Scientist: The target is the putative RNA polymerase sigma factor FecI from unclassified Deltaproteobacteria.

Target sequence: MALADMDESSGPRLEFSQVFESHVSFVWRVLEHHGIRGDDVEDAAQEVFIIVAKKLATLNDPSCLRSWLFGIARRVAASHRRRAHVRREQLASDPGKDSADMGQHARNEQVEALTRLESVLGELKEEQRMAFILREVEQLSIQEVAQALGCPLQTAYSRVKAAREHVIAAFREPNPQEVVDAG

Starting minibinder: MSEEQLERLERKLKEALSLVPDPDEGIIVRVIFLKILLRFARGRPFIDPEEMMERVLERVKRNQ

Structure prediction before any mutation:
């Protein structure tokens, strides 16, 4: 639209409300990846965006926005995980929480697929899983994934590729040998 | 979630799948859809699942 031409004037590169509306889901997913429980994610996300509001003007390259947000969210998650552990969590009861929450809000067939998806993604190493989520779900470029994960471009590429192959293999129909045994 | 929203999301999924003849790429598109549904089913009011699916569709059009 007409406002898209404002970049020539180097005016406000990014507005806080635009960043929030465009990236709250990305921040939310990053926090969950780093172990924040579903019921605590909203508070942690608020902490992230309070920091963003204070520091957005220090972001010198808007194309780095998502990797910059990833770094903030990772730091907030580490702090929040420490406070939650001290507060009440004695053991890691978080790993199963997402599956139980999904069952309340999805159809039966989708619940099975979601449960399988979480299991398949859980088999990946953390960096591969996050690379897949960032690339495929959050639609970051490979360059943005590399920046977000703090790794070389080639490493981000291979992590995404390995994760894709793992997911594809897991969700491809059971091989005919298994099906033939049933019939 | 509203039934109307789910129907719109499913239409975008079908459109994306129709543009992806490779079954392996279709699996990836379906996995992305499931992750978007998971986020929406958890009642996150600030997440726009239709925008997320639209971005997937745009990428599919560009790649294939």
């Amino acid at each position: 639209m007409a406002l898209a031409d404002m970049d020539e004037s180097s005016g406000p590169r990014l507005e806080f409300s635009q960043v929030f509306e465009s990236h709250v889901s990305f921040v939310w997913r990053v926090l969950e990846h780093h172990g924040i429980r579903g019921d605590d994610v909203e508070d942690a996300a608020q902490e992230v965006f309070i920091i963003v509001a204070k520091k957005l003007a220090t972001l010198n390259d808007p194309s780095c926005l998502r990797s910059w947000l990833f770094g903030i969210a990772r730091r907030v998650a580490a702090s929040h995980r420490r406070r939650a552990h001290v507060r009440r969590e004695q053991l890691a009861s978080d790993p199963g929480k997402d599956s139980a929450d999904m069952g309340q809000h999805a159809r039966n067939e989708q619940v099975e697929a979601l449960t399988r998806l979480e299991s398949v993604l859980g088999e990946l190493k953390e960096e591969q899983r996050m690379a897949f989520i960032l690339r495929e779900v959050e639609q970051l470029s490979i360059q943005e994934v590399a920046q977000a994960l703090g790794c070389p471009l080639q490493t981000a590429y291979s992590r995404v590729k390995a994760a894709r192959e793992h997911v594809i293999a897991a969700f491809r129909e059971p091989n005919p040998q298994e099906v033939v045994d049933a019939g | 979630m509203s039934e109307e929203q789910l129907e719109r999301l499913e239409r975008k999924l079908k459109e994306a799948l129709s543009l992806v003849p490779d079954p392996d790429e279709g699996i990836i598109v379906r996995v992305i859809f499931l992750k978007i549904l998971l986020r929406f089913a958890r009642g996150r009011p600030f997440i726009d699942p239709e925008e997320m699916m639209e971005r997937v569709l745009e990428r599919v059009k560009r790649n294939q």

Every structure and binding outcome here is computed rather than measured.

The first step is p.Phe46Tyr, in a binder loop where the phenylalanine rests on target Val24. My claim is that the variant binds better. Agree or disagree?

Colleague: Disagree; it's predicted to be about equal, so the start remains the incumbent. Tyrosine keeps Val24, reaches target Trp28 and makes a backbone hydrogen bond to target Ser25, without a clear benefit.

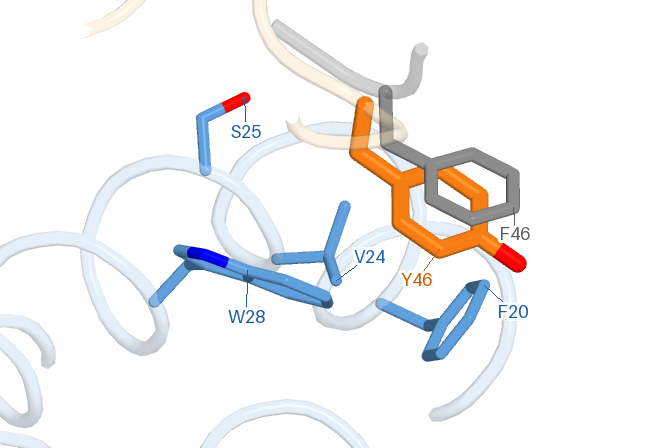
Binder p.Phe46Tyr near target Phe20, Val24, Ser25 and Trp28, with the old side chain gray, the new one orange and target residues blue. These views use one predicted model apiece and draw its polar contacts as dashes; a bond that most other predictions lack is treated as absent in the text.

Scientist: Next, p.Arg44Asn with p.Arg59Lys. Loop residue Arg44 lies on target Trp28. Arg59, in helix 3, pairs with target Glu136, touches Gln139 and hydrogen-bonds to the Arg135 backbone, but sits near the positive charges of Arg135 and Arg164. Is binding preserved?

Colleague: Preserved and improved, by prediction, and both mutations enter the incumbent. Asn44 packs against Trp28 and hydrogen-bonds to it, while Lys59 keeps only Gln139. Binder Arg42 gains a salt bridge to target Glu118. Less crowding of positive charges may help, but neither mutation can take the credit alone.

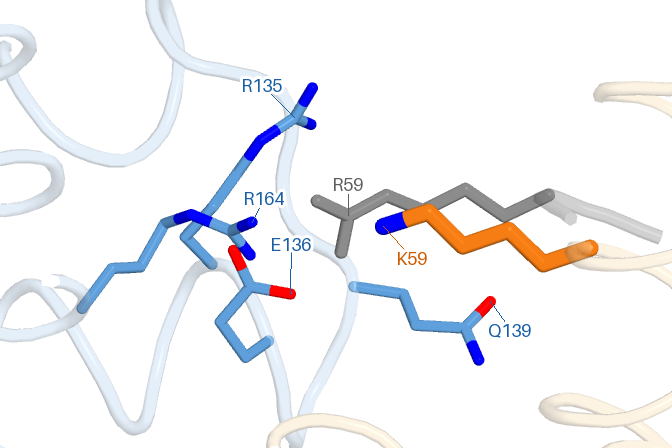
Binder p.Arg59Lys near target Arg135, Glu136, Gln139 and Arg164.

Scientist: Now p.Met1Gln with p.Ile28Gln. Met1 has no lasting target contact, while Ile28, in helix 2, packs against target Phe132, Arg164 and Ile168. Up, down or flat?

Colleague: Sharply down in the prediction, with no reliable bound arrangement. A polar amide on that largely hydrophobic patch is the likelier cause, though the pair doesn't isolate it.

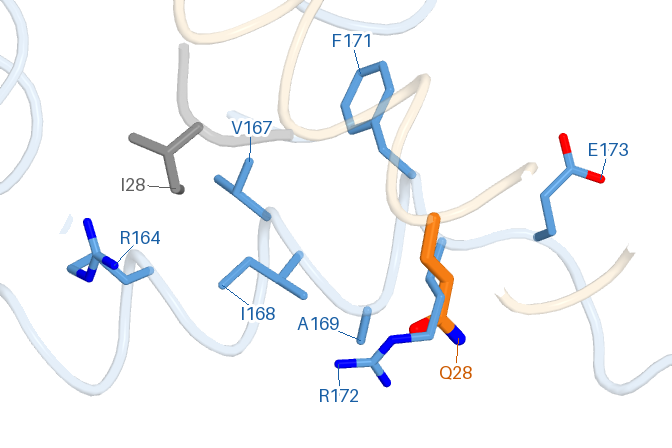
Binder p.Ile28Gln laid onto the earlier design's pose, near target Arg164, Val167, Ile168, Phe171 and Arg172.

Scientist: The incumbent's Phe46 covers target Val24, Ser25 and Trp28. Does p.Phe46Val hold the target more tightly?

Colleague: Seemingly not; its predicted grip loosens. Valine keeps Ser25 and Trp28 but loses Val24. Since tyrosine is tolerated, spanning this patch probably takes a side chain as large as an aromatic ring.

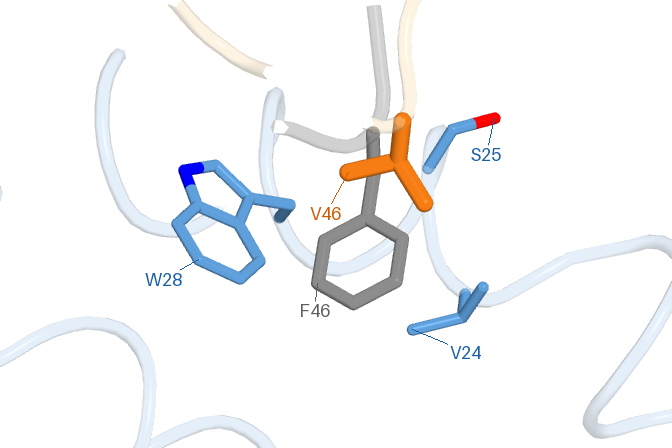
Binder p.Phe46Val near target Val24, Ser25 and Trp28.

Scientist: Take p.Leu34Ile with p.Arg42Ile, both in helix 2. Leu34 touches target Ala113 and Leu114, and Arg42 pairs with target Glu118. Affinity-enhancing, affinity-reducing or neutral?

Colleague: Affinity-reducing, as modelled. The binder shifts, Ile34 trades Leu114 for Leu117, and Ile42 meets target Met102, giving up the salt bridge. Isoleucine branches near the backbone and suits a helix less well, which could contribute at either position.

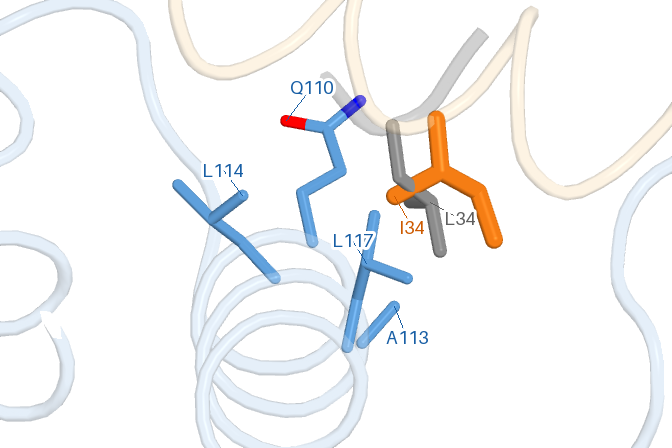
Binder p.Leu34Ile near target Gln110, Ala113, Leu114 and Leu117.

Scientist: Binder Asn44 packs on and hydrogen-bonds to target Trp28. Is p.Asn44Ser worth pursuing?

Colleague: Not for binding, which is predicted to be unchanged. Serine leaves Trp28 and hydrogen-bonds to target Glu32 instead. Either small polar residue seems to serve, and the incumbent keeps asparagine.

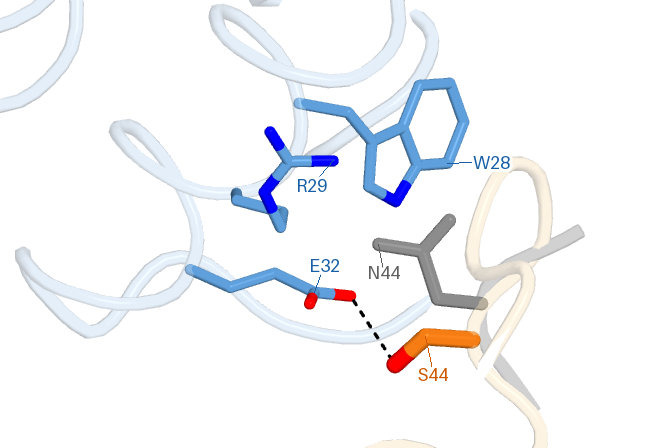
Binder p.Asn44Ser near target Trp28, Arg29 and Glu32.

Scientist: Phe33, in binder helix 2, makes no steady target contact. Suppose I claim p.Phe33Thr beats the incumbent. Do you agree?

Colleague: I disagree; it's predicted to bind worse. Threonine makes no steady contact either, and binder Arg55 loses a backbone hydrogen bond to target Gln139. Contacts at position 33 don't explain this; perhaps the ring supports the binder's own fold.

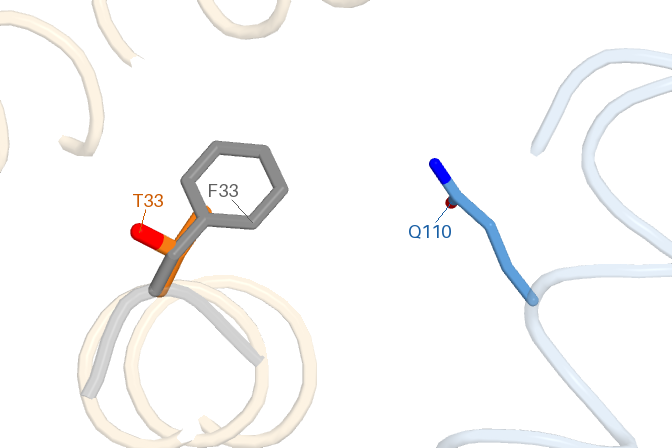
Binder p.Phe33Thr near target Gln110.

Scientist: Glu25, early in binder helix 2, forms a salt bridge with target Arg164. Does binding survive p.Glu25Leu?

Colleague: No, predicted binding is greatly reduced, and no trustworthy pose emerges. Leucine can't balance the arginine's charge, which suggests that the salt bridge helps anchor this end of the helix.

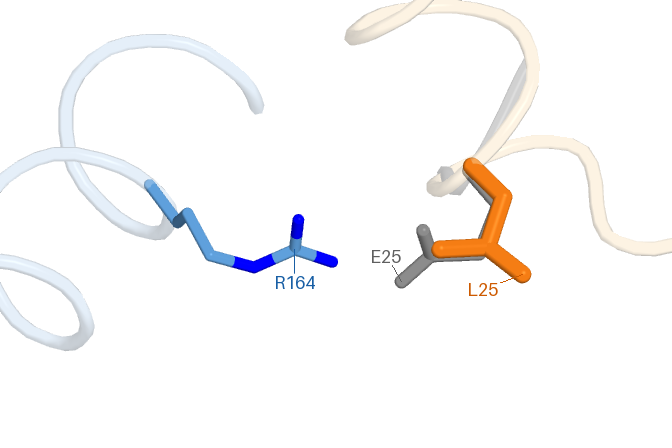
Binder p.Glu25Leu near target Arg164.

Scientist: Then p.Glu10Gln with p.Lys59Tyr. Glu10, in helix 1, pairs with target Arg107, and Lys59 rests on target Gln139. Is binding up, down or flat?

Colleague: Down, according to the prediction. Gln10 loses the salt bridge and only grazes target Gln110, while Tyr59 stays on Gln139. The lost charge pair is a plausible cause, but the tyrosine may share the blame.

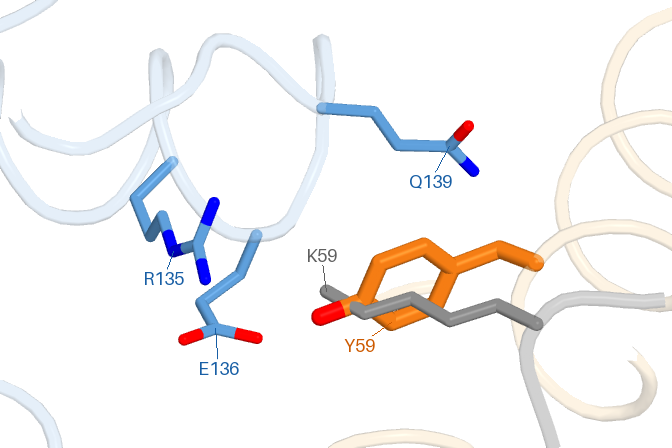
Binder p.Lys59Tyr near target Arg135, Glu136 and Gln139.

Scientist: What about p.Leu34Glu, replacing the leucine against target Ala113 and Leu114? A tighter hold?

Colleague: Seemingly not; the modelled grip stays similar, and the incumbent stands. Glutamate just brushes Ala113 and Leu117. Target Glu118 now pairs with binder Lys35 instead of Arg42. So neither Leu34's packing nor that particular Arg42 bridge looks essential.

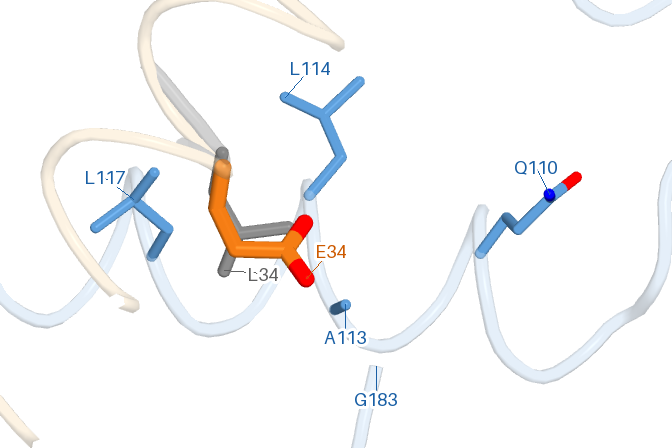
Binder p.Leu34Glu near target Gln110, Ala113, Leu114 and Leu117.

Scientist: How would you classify p.Glu10Leu with p.Ile28Met? Glu10 pairs with target Arg107, and Ile28 sits on target Phe132, Arg164 and Ile168.

Colleague: As strongly affinity-reducing in the prediction, with no dependable placement on the target. Leucine removes a charge partner, and methionine swaps a compact side chain for a long, flexible one. Either or both could be responsible.

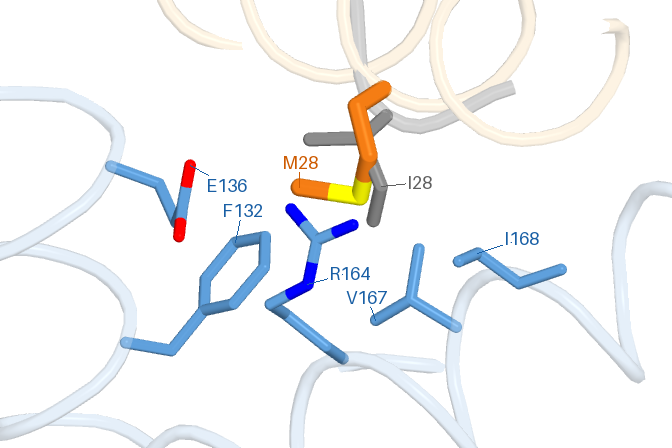
Binder p.Ile28Met near target Phe132, Glu136, Arg164, Val167 and Ile168.

Scientist: Is p.Ile28Leu alone worth pursuing, at that same Phe132, Arg164 and Ile168 patch?

Colleague: No, it's expected to bind worse. Leucine touches the same target residues, so the contacts don't explain the drop. With size and hydrophobicity nearly unchanged, I infer that isoleucine's shape fits better.

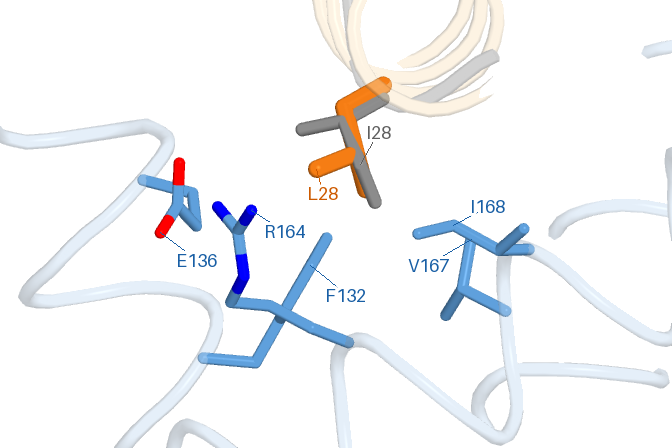
Binder p.Ile28Leu near target Phe132, Glu136, Arg164, Val167 and Ile168.

Scientist: The incumbent's Arg39, in helix 2, only skims target Arg29, Glu32 and His33. I claim p.Arg39Gln is the better binder. Agree or disagree?

Colleague: Agree; it's predicted to bind far better and becomes the incumbent. Glutamine packs against Arg29 and His33 and hydrogen-bonds to the Arg29 backbone. Binder Phe46 also gains a backbone hydrogen bond to target Ser25. A neutral amide can probably settle beside Arg29, where another positive charge would be repelled.

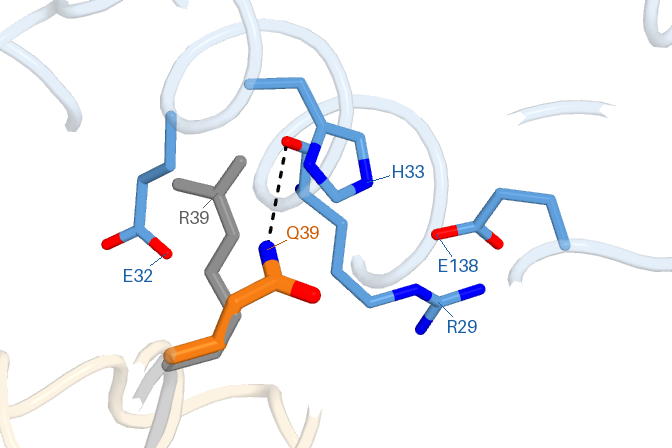
Binder p.Arg39Gln near target Arg29, Glu32, His33 and Glu138.

Scientist: Lys35, in binder helix 2, lies against target Leu117, Ile133 and Val137. Is binding preserved with p.Lys35His?

Colleague: Yes, essentially preserved in the prediction, so lysine stays. Histidine keeps Leu117 and Val137 but loses Ile133, and binder Gln39 slips off target His33. The position seems to need some packing surface more than a full positive charge.

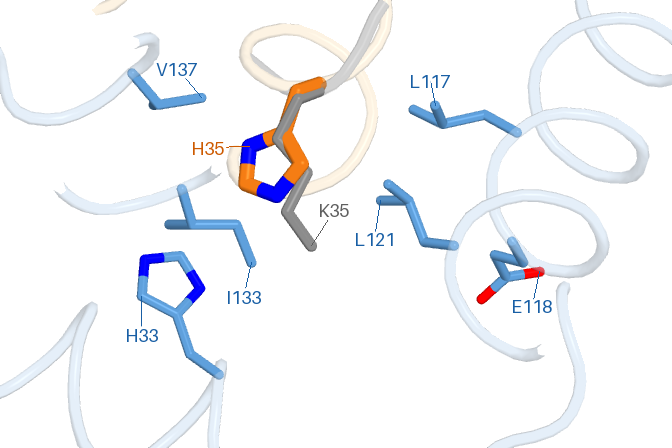
Binder p.Lys35His near target His33, Leu117, Glu118, Leu121, Ile133 and Val137.

Scientist: Now p.Ile28Arg, again replacing the isoleucine on target Phe132, Arg164 and Ile168. Up, down or flat?

Colleague: Far down, as computed. Arginine gains a salt bridge to target Glu136 but abandons Phe132 and Ile168 and presses against the like-charged Arg164. Binder Lys59 also loses target Glu136 and Gln139. The new bridge apparently can't repay the repulsion and lost hydrophobic fit.

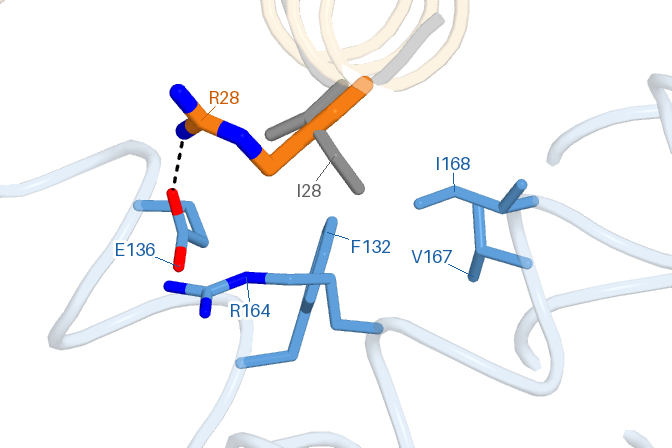
Binder p.Ile28Arg near target Phe132, Glu136, Arg164, Val167 and Ile168.

Scientist: In this incumbent, Phe46 covers target Val24, Ser25 and Trp28, with a backbone hydrogen bond to Ser25. Does p.Phe46Tyr grip more tightly here?

Colleague: Seemingly not; the predicted grip is similar, and phenylalanine stays. Tyrosine makes the same contacts, suggesting again that the ring does the work and the hydroxyl adds little.

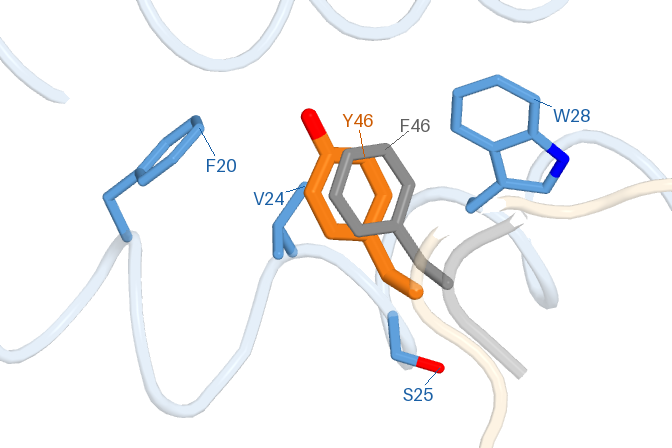
Binder p.Phe46Tyr near target Phe20, Val24, Ser25 and Trp28.

Scientist: Which design is best overall?

Colleague: The one carrying p.Arg39Gln, p.Arg44Asn and p.Arg59Lys. It's predicted to bind far better than the start, with a confidently modelled interface.

Final sequence: MSEEQLERLERKLKEALSLVPDPDEGIIVRVIFLKILLQFARGNPFIDPEEMMERVLEKVKRNQ

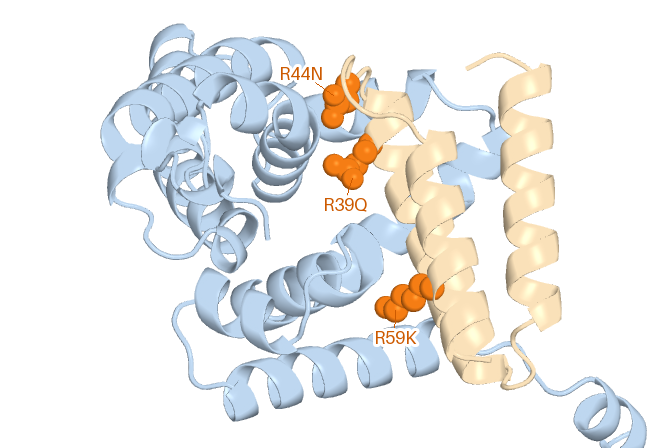
The whole final complex, with the target pale blue, the binder pale orange and side chains that differ from the start as orange spheres.

Scientist: So what does this target want from a binder?

Colleague: The predictions favor a helix laying hydrophobic side chains on target Phe132, Val167, Ile168 and Phe171. Binder Ile27, Ile28 and Val31 do that, though only position 28 is varied here, and every variant replacing its isoleucine fares worse. Nearby, they favor acidic residues facing target arginines: Glu25 opposite Arg164 and, untested, Asp24 opposite Arg172. Glu10 may be worth keeping too, but that evidence comes only from paired mutations.

Beside target Arg29 and His33, they favor neutral, hydrogen-bonding glutamine at binder position 39. Position 46 does best with an aromatic ring across target Val24, Ser25 and Trp28. Position 44 accepts asparagine or serine, and positions 34 and 35 allow some latitude.

The predictions argue against placing positive charge beside target arginines at binder positions 28 or 39, removing Glu25's charge, or shrinking Phe46. They also favor keeping Phe33, even though it has no steady contact with the target.